The target was a PqqD family protein from unclassified Bacteroidota, possibly a single domain of it.

Target sequence: MDKKYVRKKELLSSRMDNEIVMMHPESGKYFALNPVASRIWDLLETPHNLNELIEKLLKEFDVSEETCCKEVSAFLKEMSEKKLVVISEQG

Starting antibody Fv, with the heavy chain (HC) and light chain (LC) each numbered sequentially: VH: QVQLQQSGAELVKPGASVKLSCTPSGFTITYSYMQWVKQRPEQGLEWIGRIFPGNGNTKYDPKFQGKATITADTSSNTAYLQLSSLTSEDTAVYYCASSRYFTFLADILQYWGQGTTVTVSS VL: DIEMTQSPSSLGVSVGEKVTMSCKSSQNVPVFFGVVYFLAWYQQKPGQSPKLLIYWNFFHESGVPDRFTGTGSGTDFTLTISSVKAEDLAVYYCQQGSGGLYTFGAGTKLELK

Computed backbone of the complex, before any changes:
């Protein structure tokens, strides 16, 4: 079963240019996301597994598959640790 | 621990070009803004521009359009600043600066390199 | 074209004094949620690279002492050092980001009397 990631519904966000600023109501903390992070955030409105994210990002960014896989995995791990995404094992 | 290692000092003649490098340790540049800042002797900081290596997008302060070219090579984890048609006004320390790709501070210069001195003399 | 005006350009103080320095933008600094201003303060000690002190006007970078405080809104921003220490000798730069373009002020040099 592939893990699927989806953004938490209760986060508040505001967008300016290519950047997004989010607020986590539970912690009262703020986050500013760069363009790739913002794109992943947008994709995670619906559940995605790692491979689906990599496939879409490789079409949009000039990066090797190896680098993309490594960086997206680390990004999702950090988002999970900061309680920005929820992980589902159901496909 | 994050460090941004910049290339060594440059002594160059007017009219030449120079290419400076910045290689972070502790993160990969692919999903980070890599930015460049100029500081002339005894003067303030001037933002030159930035690149987002993941998509190749650049932005420049209008003052540096045509003077500066910012590039990146994700395979070597290195950002570059090329300065063309050098004059004495280009004598300065050039800093690279960045934030991590998933930092909560994407809009600010959290990490700074040690600076590269460029001296333009005849 | 956004201009950032810092004042004073230089300021002499004694250890233990309270210091304030001003940063004024020619246009409103972008703000999210009424709190997150795209305005930062940097400290540059002699012979060193700049160091981030304050981000989003109100927030401390890691390791920054509580004596440093950012305040302000709109176009007018202030950095305050509540009780100056000798190690605070530096030039202080404000910086704003609008539309992905960054502008630094000219700096305020803090000197001990």
């Amino acid at each position: 079963m592939d893990k699927k990631y989806v953004r938490k519904k209760e986060l508040l966000s505001s967008r300016m240019d290519n950047e997004i600023v989010m607020m986590h109501p539970e912690s009262g903390k703020y986050f500013a996301l760069n363009p790739v992070a913002s794109r992943i955030w947008d994709l995670l409105e619906t559940p995605h597994n790692l491979n689906e994210l990599i496939e879409k990002l490789l079409k949009e960014f000039d990066v090797s598959e190896e680098t993309c896989c490594k960086e997206v995995s680390a990004f999702l791990k950090e988002m999970s640790e900061k309680k920005l995404v929820v992980i589902s094992e159901q496909g | 621990q994050v460090q941004l290692q910049q290339s060594g000092a440059e002594l160059v003649k007017p009219g030449a070009s120079v290419k400076l490098s910045c290689t972070p340790s502790g993160f990969t540049i692919t999903y980070s803004y890599m930015q460049w800042v100029k500081q002339r002797p005894e003067q303030g900081l001037e933002w030159i521009g930035r690149i987002f290596p993941g998509n190749g997008n650049t932005k420049y302060d209008p003052k540096f359009q045509g003077k500066a070219t910012i590039t990146a090579d994700t395979s070597s984890n290195t950002a570059y600043l090329q300065l063309s048609s050098l004059t004495s006004e280009d004598t300065a320390v050039y800093y690279c600066a960045s934030s991590r790709y998933f930092t909560f501070l994407a809009d600010i210069l959290q990490y700074w390199g040690q600076g590269t001195t460029v001296t333009v003399s005849s | 074209d956004i201009e950032m005006t810092q004042s004073p350009s230089s300021l002499g103080v004694s250890v233990g004094e309270k210091v304030t320095m001003s940063c004024k933008s020619s246009q409103n600094v972008p703000v999210f949620f009424g709190v997150v201003y795209f305005l930062a303060w940097y400290q540059q000690k002699p012979g060193q690279s700049p160091k981030l002190l304050i981000y989003w006007n109100f927030f401390h970078e890691s390791g920054v002492p509580d004596r440093f405080t950012g305040t302000g809104s709109g176009t007018d921003f202030t950095l305050t050092i509540s009780s100056v220490k000798a190690e605070d000798l530096a030039v202080y730069y404000c910086q704003q980001g609008s539309g992905g373009l960054y502008t630094f002020g000219a700096g305020t040099k803090l000197e001990l009397k």

Nothing here rests on a binding experiment; every structure and every outcome is a computed prediction.

The first trial made the edit LC V35A in CDR-L1 of the starting design, and predicted affinity fell. The valine had rested against Y30, on a strand of the target, whereas the alanine variant could not be placed on the target with confidence. Removing the branches of the side chain probably left too little nonpolar surface to meet that ring. The starting design remained the parent.

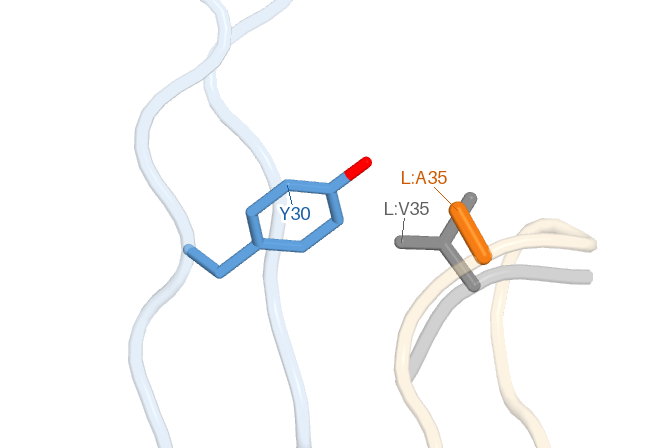
LC V35A is shown beside target Y30, with the old side chain in gray, the new one in orange and the target in blue. In every panel, a dashed line is a polar contact in that particular model; the description keeps to bonds found in a majority of the models.

HC T30S, in CDR-H1, was predicted to strengthen binding. The threonine had lain against target V63. Serine kept that contact and added a hydrogen bond to the backbone of target D62, in the same loop. Elsewhere, HC T28 gained contact with target T67, HC T74 with target D62, and HC F102 with target V36. Shedding a methyl group may have let the hydroxyl approach the backbone and the neighboring residues settle closer. This design became the parent.

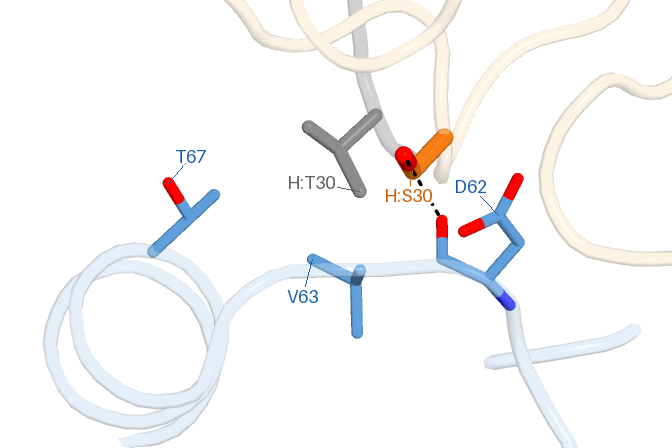
HC T30S is shown with target D62, V63 and T67.

With HC G54N, in CDR-H2, the design was predicted to bind more weakly. The glycine had formed a backbone-to-backbone hydrogen bond with target D62, and no reliable complex emerged with asparagine. Glycine permits close approach and unusual backbone angles, so a side chain here may have crowded the target loop or altered the turn presenting that bond. The edit was dropped.

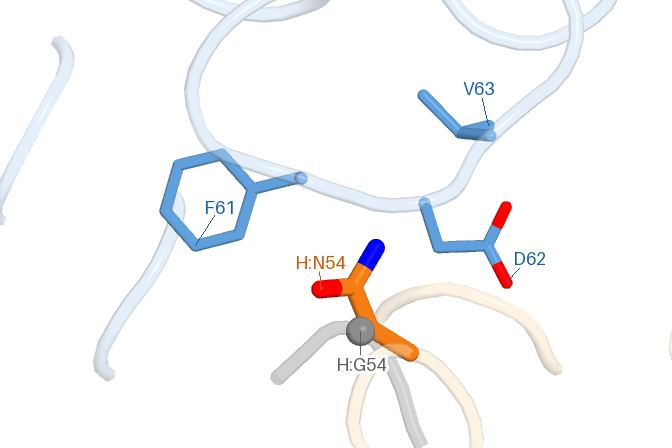
HC G54N is shown with target F61, D62 and V63.

Predicted affinity fell sharply with HC Y31K, in CDR-H1. The tyrosine had contacted target V36, V63 and E71 while its backbone hydrogen-bonded to target N34. The lysine variant's position on the target was uncertain. Although lysine could in principle pair with the glutamate, a flexible, charged chain was probably a poor substitute for a ring beside the valines. The parent was kept.

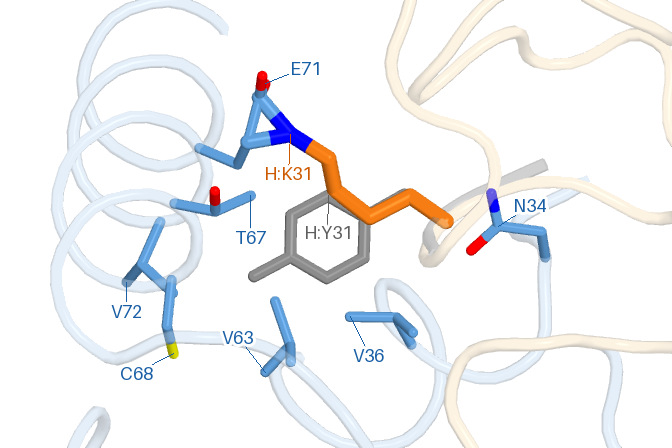
HC Y31K is shown among target residues including N34, V36, V63 and E71.

HC L105F, in CDR-H3, left predicted binding essentially unchanged. The leucine had only grazed target A32, and the phenylalanine made no persistent contact with the target. Extra hydrophobic bulk seemed to offer little where it had no surface to lie against, and the edit was not carried forward.

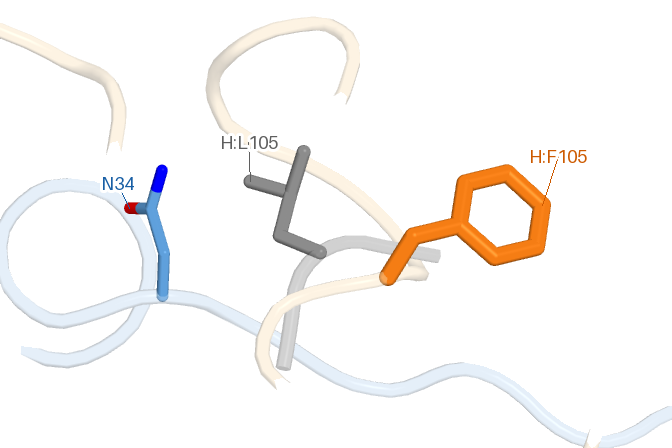
HC L105F is shown near target N34.

The next trial, LC F33G in CDR-L1, was predicted to weaken binding. The phenylalanine had covered a broad patch on the target's strands, formed by L12, S13, V21, M22, M23 and Y30. With glycine, the model found no dependable arrangement of the complex. The likely cost was leaving this largely nonpolar patch bare, perhaps along with a more flexible loop. The phenylalanine stayed.

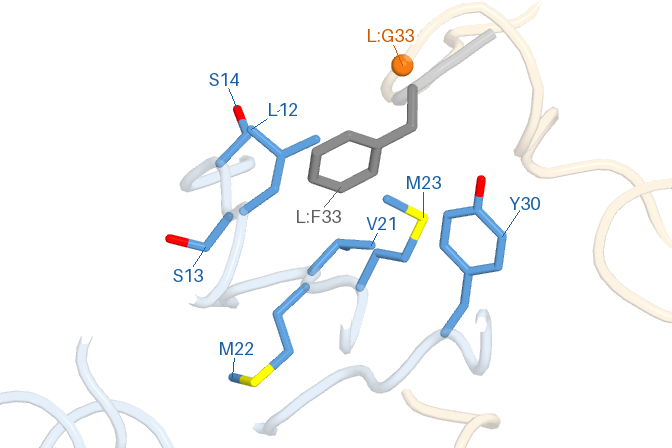
LC F33G is shown with target L12, S13, V21, M22, M23 and Y30.

For HC P53L, in CDR-H2, predicted binding was greatly reduced. The proline had made only glancing contact with target D62, yet the leucine variant could not be positioned with confidence. So faint a contact did not explain the loss. Proline restricts the backbone, and it may have held its neighbors HC F52 and G54 in the shape needed to meet the target. The edit was discarded.

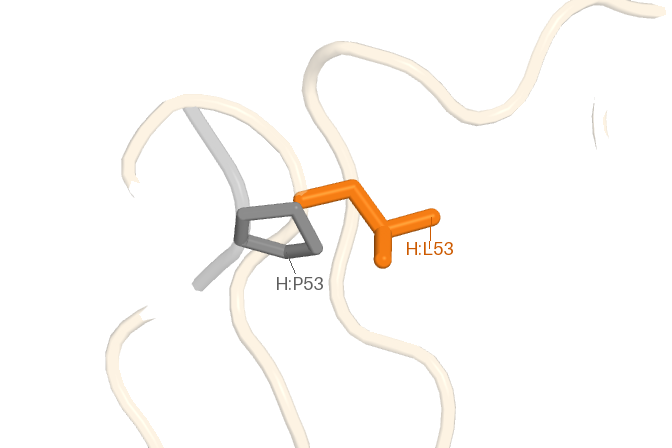
HC P53L is shown alone, as no target residue lay close enough to be drawn.

HC F52I, at the preceding position, was predicted to bind much more weakly. The phenylalanine had lain against target N34, P35 and V36, at the start of a helix, and reached target F61 as well. The isoleucine variant gave no trustworthy binding geometry. Both residues are hydrophobic, which suggested that shape mattered: a short side chain that branches near the backbone could hardly span the same surface as a flat ring. The parent stood.

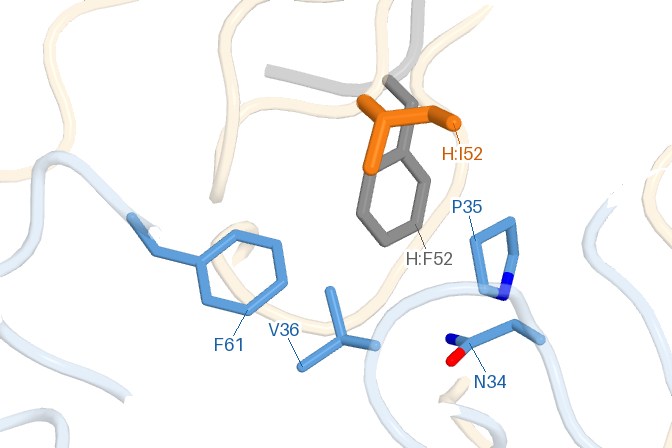
HC F52I is shown with target N34, P35, V36 and F61.

After HC F102V, in CDR-H3, predicted affinity was about the same. The phenylalanine had touched V36, A37 and F75 on the target's helices, while the valine merely brushed target E78. The contacts did not explain why this loss was tolerated, and they showed that a ring lying at an interface need not be indispensable. The edit was not adopted.

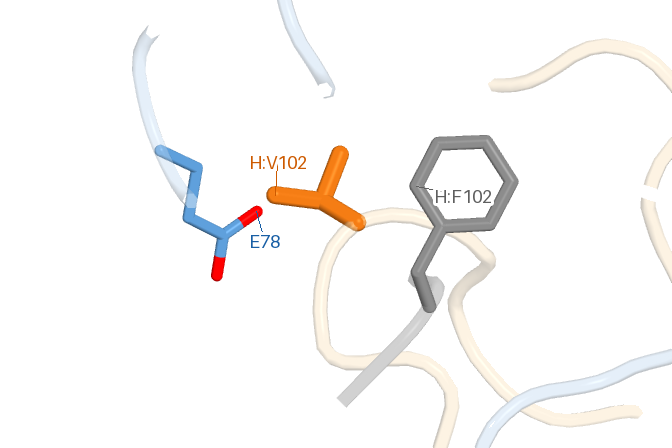
HC F102V is shown near target E78, with the old binder laid onto the new pose.

Predicted binding was reduced by HC Y33T, in CDR-H1. The tyrosine had leaned on target P35, but the threonine made no lasting contact with the target. Other contacts also disappeared: HC F52 with target N34, HC N55 with target F61, and HC T74 with target D62. Aromatic rings stack well against proline, and this one may also have helped to seat the adjacent CDR-H2. The tyrosine was retained.

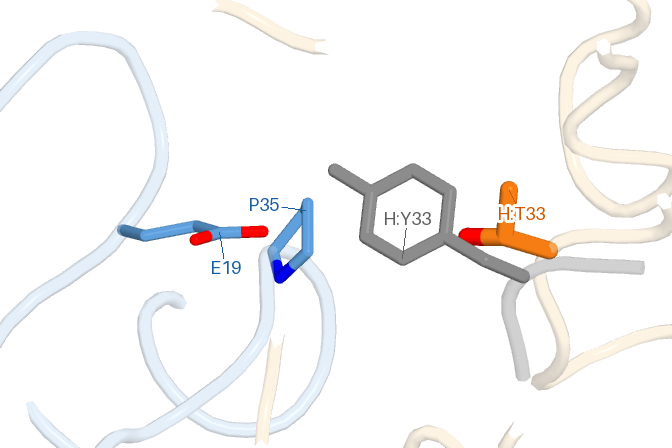
HC Y33T is shown with target E19 and P35.

LC F38P, in CDR-L1, made little difference to predicted binding. The phenylalanine had contacted target V21. Proline had no consistent partner on the target, and LC V36 also lost its contact with target V21. That valine may have been adequately covered by LC F32 and F33, making the lost contacts dispensable. The parent did not change.

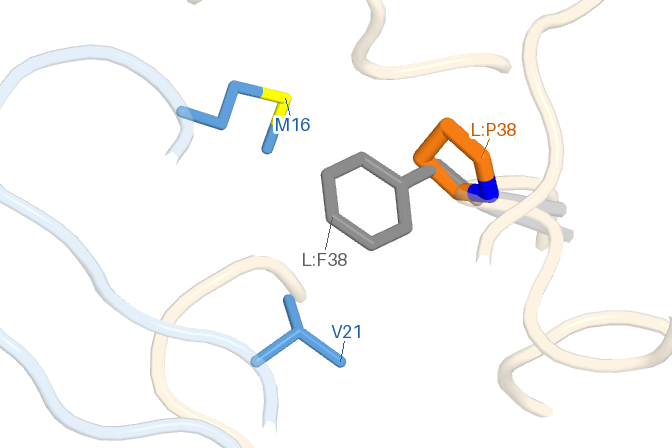
LC F38P is shown with target M16 and V21.

With LC V36M, in the same loop, predicted affinity fell steeply. The valine had sat against target V21 and Y30, and the methionine variant yielded no convincing model of the complex. Methionine is also nonpolar, but it is longer and unbranched. It may have overfilled a snug space or failed to support the loop as valine did. The edit was set aside.

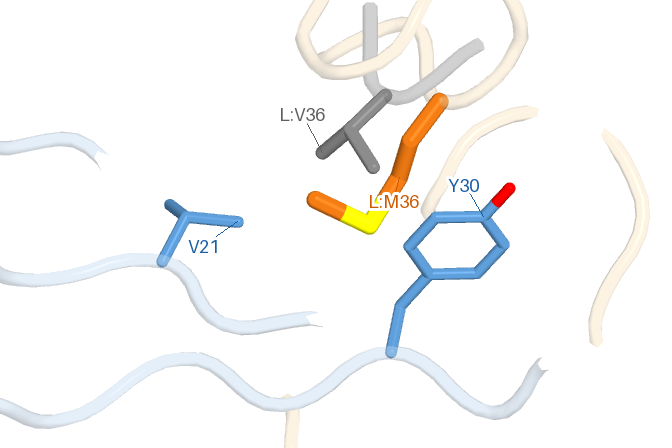
LC V36M is shown with target V21 and Y30.

HC Y31R, in CDR-H1, was predicted to weaken binding. The tyrosine's contacts with target V36, V63 and E71, and its backbone hydrogen bond to target N34, gave way to a complex too uncertain to interpret. The setback was smaller than with lysine, perhaps because arginine's flat guanidinium group partly imitates a ring. Both results suggested that a positive charge was unwelcome on this mostly nonpolar surface, despite the nearby glutamate. The parent was again kept.

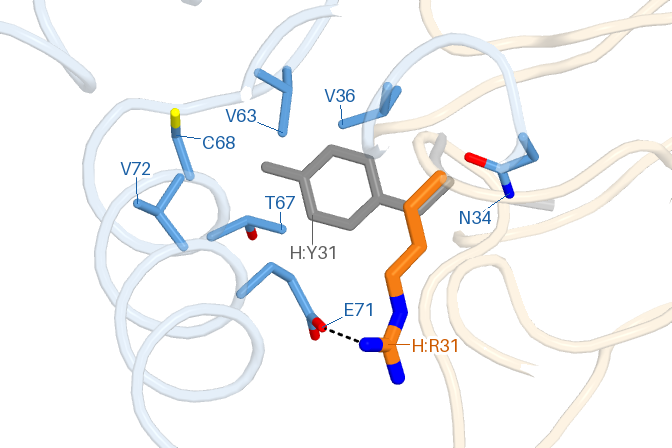
HC Y31R is shown among target residues including N34, V36, V63 and E71.

The following trial made HC Y31F, and predicted affinity rose substantially. Phenylalanine preserved the backbone hydrogen bond to target N34 and the contacts with target V36, V63 and E71, and it also reached target F61 and C68. Elsewhere, HC K59 formed a salt bridge with target D17 and HC A106 met target A32, while LC V36 lost contact with target V21. Without the hydroxyl, the ring probably settled deeper into a hydrophobic pocket, a reading consistent with the poorer predictions for lysine and arginine. This design, which also carried HC T30S, became the parent.

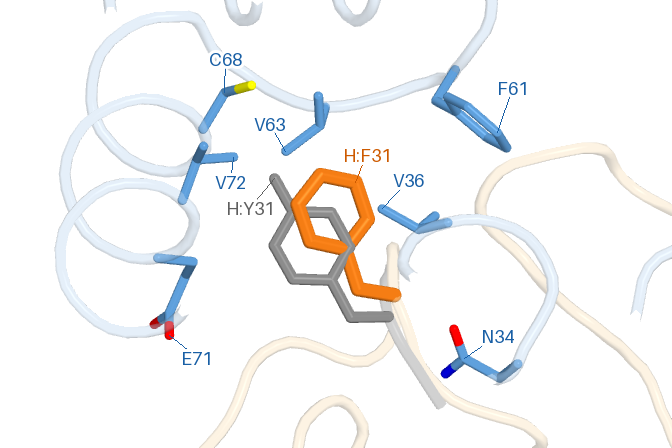
HC Y31F is shown among target N34, V36, F61, V63, C68 and E71.

Predicted binding was practically unchanged by HC T103M, in CDR-H3. The threonine had made no regular contact with the target, whereas methionine reached target F31. HC L105 gained contacts with target E19 and A32, and LC V36 regained target V21. However, the salt bridges from HC R50 to target E19 and from HC K59 to target D17 were lost, as was a hydrogen bond from HC Y101 to target E71. The new packing may simply have offset the lost polar interactions. The edit was not taken up.

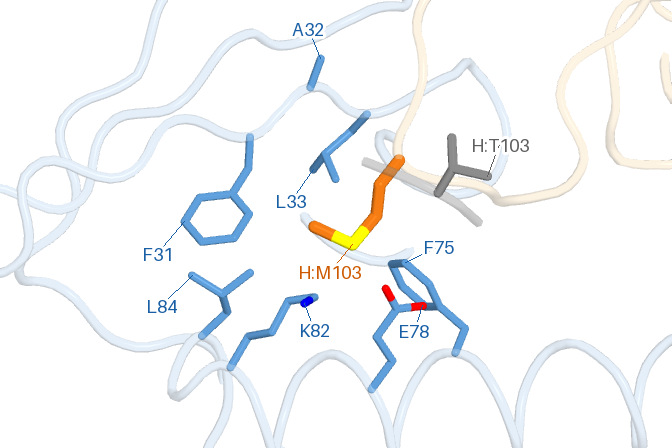
HC T103M is shown among target residues including F31, A32, L33 and F75.

LC F59I, in CDR-L2, left predicted affinity about where it had been. The phenylalanine had touched target Y30, and the isoleucine kept no stable hold on the target. HC F102 gained a backbone-to-backbone hydrogen bond with target N34, and HC L105 met target E19 and A32. Meanwhile, HC T28 lost contact with target E71, HC F52 lost target F61, and the salt bridge from HC R50 to target E19 disappeared. These shifts apparently balanced, and the parent was retained.

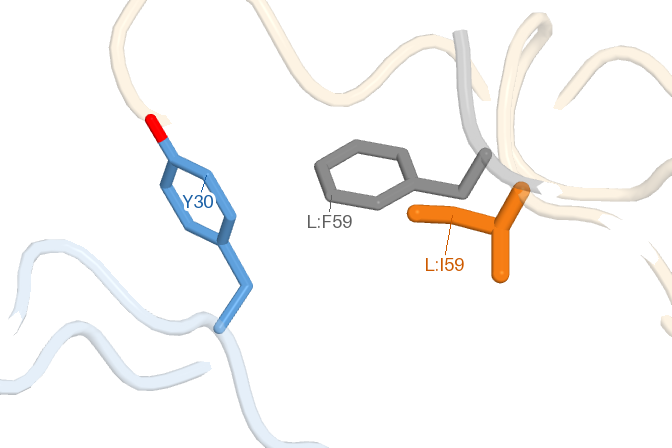
LC F59I is shown beside target Y30.

The best design overall thus carried HC T30S and HC Y31F. It was predicted to bind much more tightly than the starting design, and its interface was modelled with confidence.

Final sequence: VH: QVQLQQSGAELVKPGASVKLSCTPSGFTISFSYMQWVKQRPEQGLEWIGRIFPGNGNTKYDPKFQGKATITADTSSNTAYLQLSSLTSEDTAVYYCASSRYFTFLADILQYWGQGTTVTVSS VL: DIEMTQSPSSLGVSVGEKVTMSCKSSQNVPVFFGVVYFLAWYQQKPGQSPKLLIYWNFFHESGVPDRFTGTGSGTDFTLTISSVKAEDLAVYYCQQGSGGLYTFGAGTKLELK

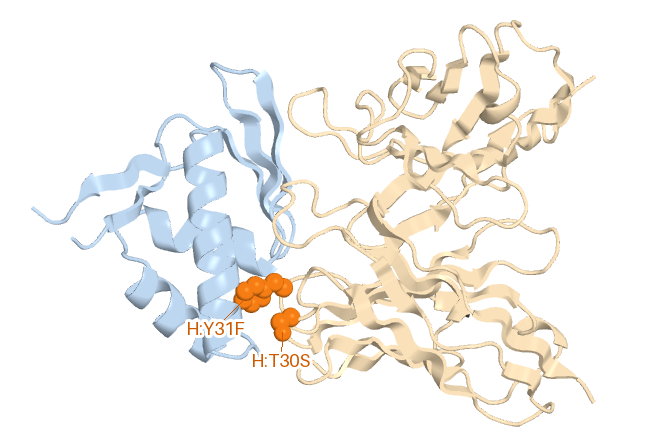
The final complex is shown with the target in pale blue, the binder in pale orange and the side chains that differ from the start as orange spheres.

Taken together, the predictions favored nonpolar side chains of well-matched shape, supported by hydrogen bonds involving the backbone. The pocket lined by target V36, F61, V63 and C68 was best served by phenylalanine at HC 31. Around target P35, aromatic rings were preferred at HC 33 and HC 52. Beside target D62, the predictions favored small residues, serine at HC 30 and glycine at HC 54, with proline at HC 53 probably shaping the loop.

On the target's strands, around V21 and Y30, they favored phenylalanine at LC 33 and compact valines at LC 35 and LC 36. In the final model, HC F104 also lay among target F31, L33, F75, M79 and L84, and the backbone of HC 104 to 106 hydrogen-bonded to that of target A32. LC F32 and W56 added further cover on the strands, though neither they nor HC F104 were varied. HC 102, 103 and 105 and LC 38 and 59 each tolerated the one substitution tried, without predicted gain.

The changes to avoid, according to the predictions, were a positive charge at HC 31, smaller side chains in place of the rings at HC 33, HC 52 and LC 33, trimming LC V35, lengthening LC V36, and replacing the proline or glycine in the CDR-H2 turn.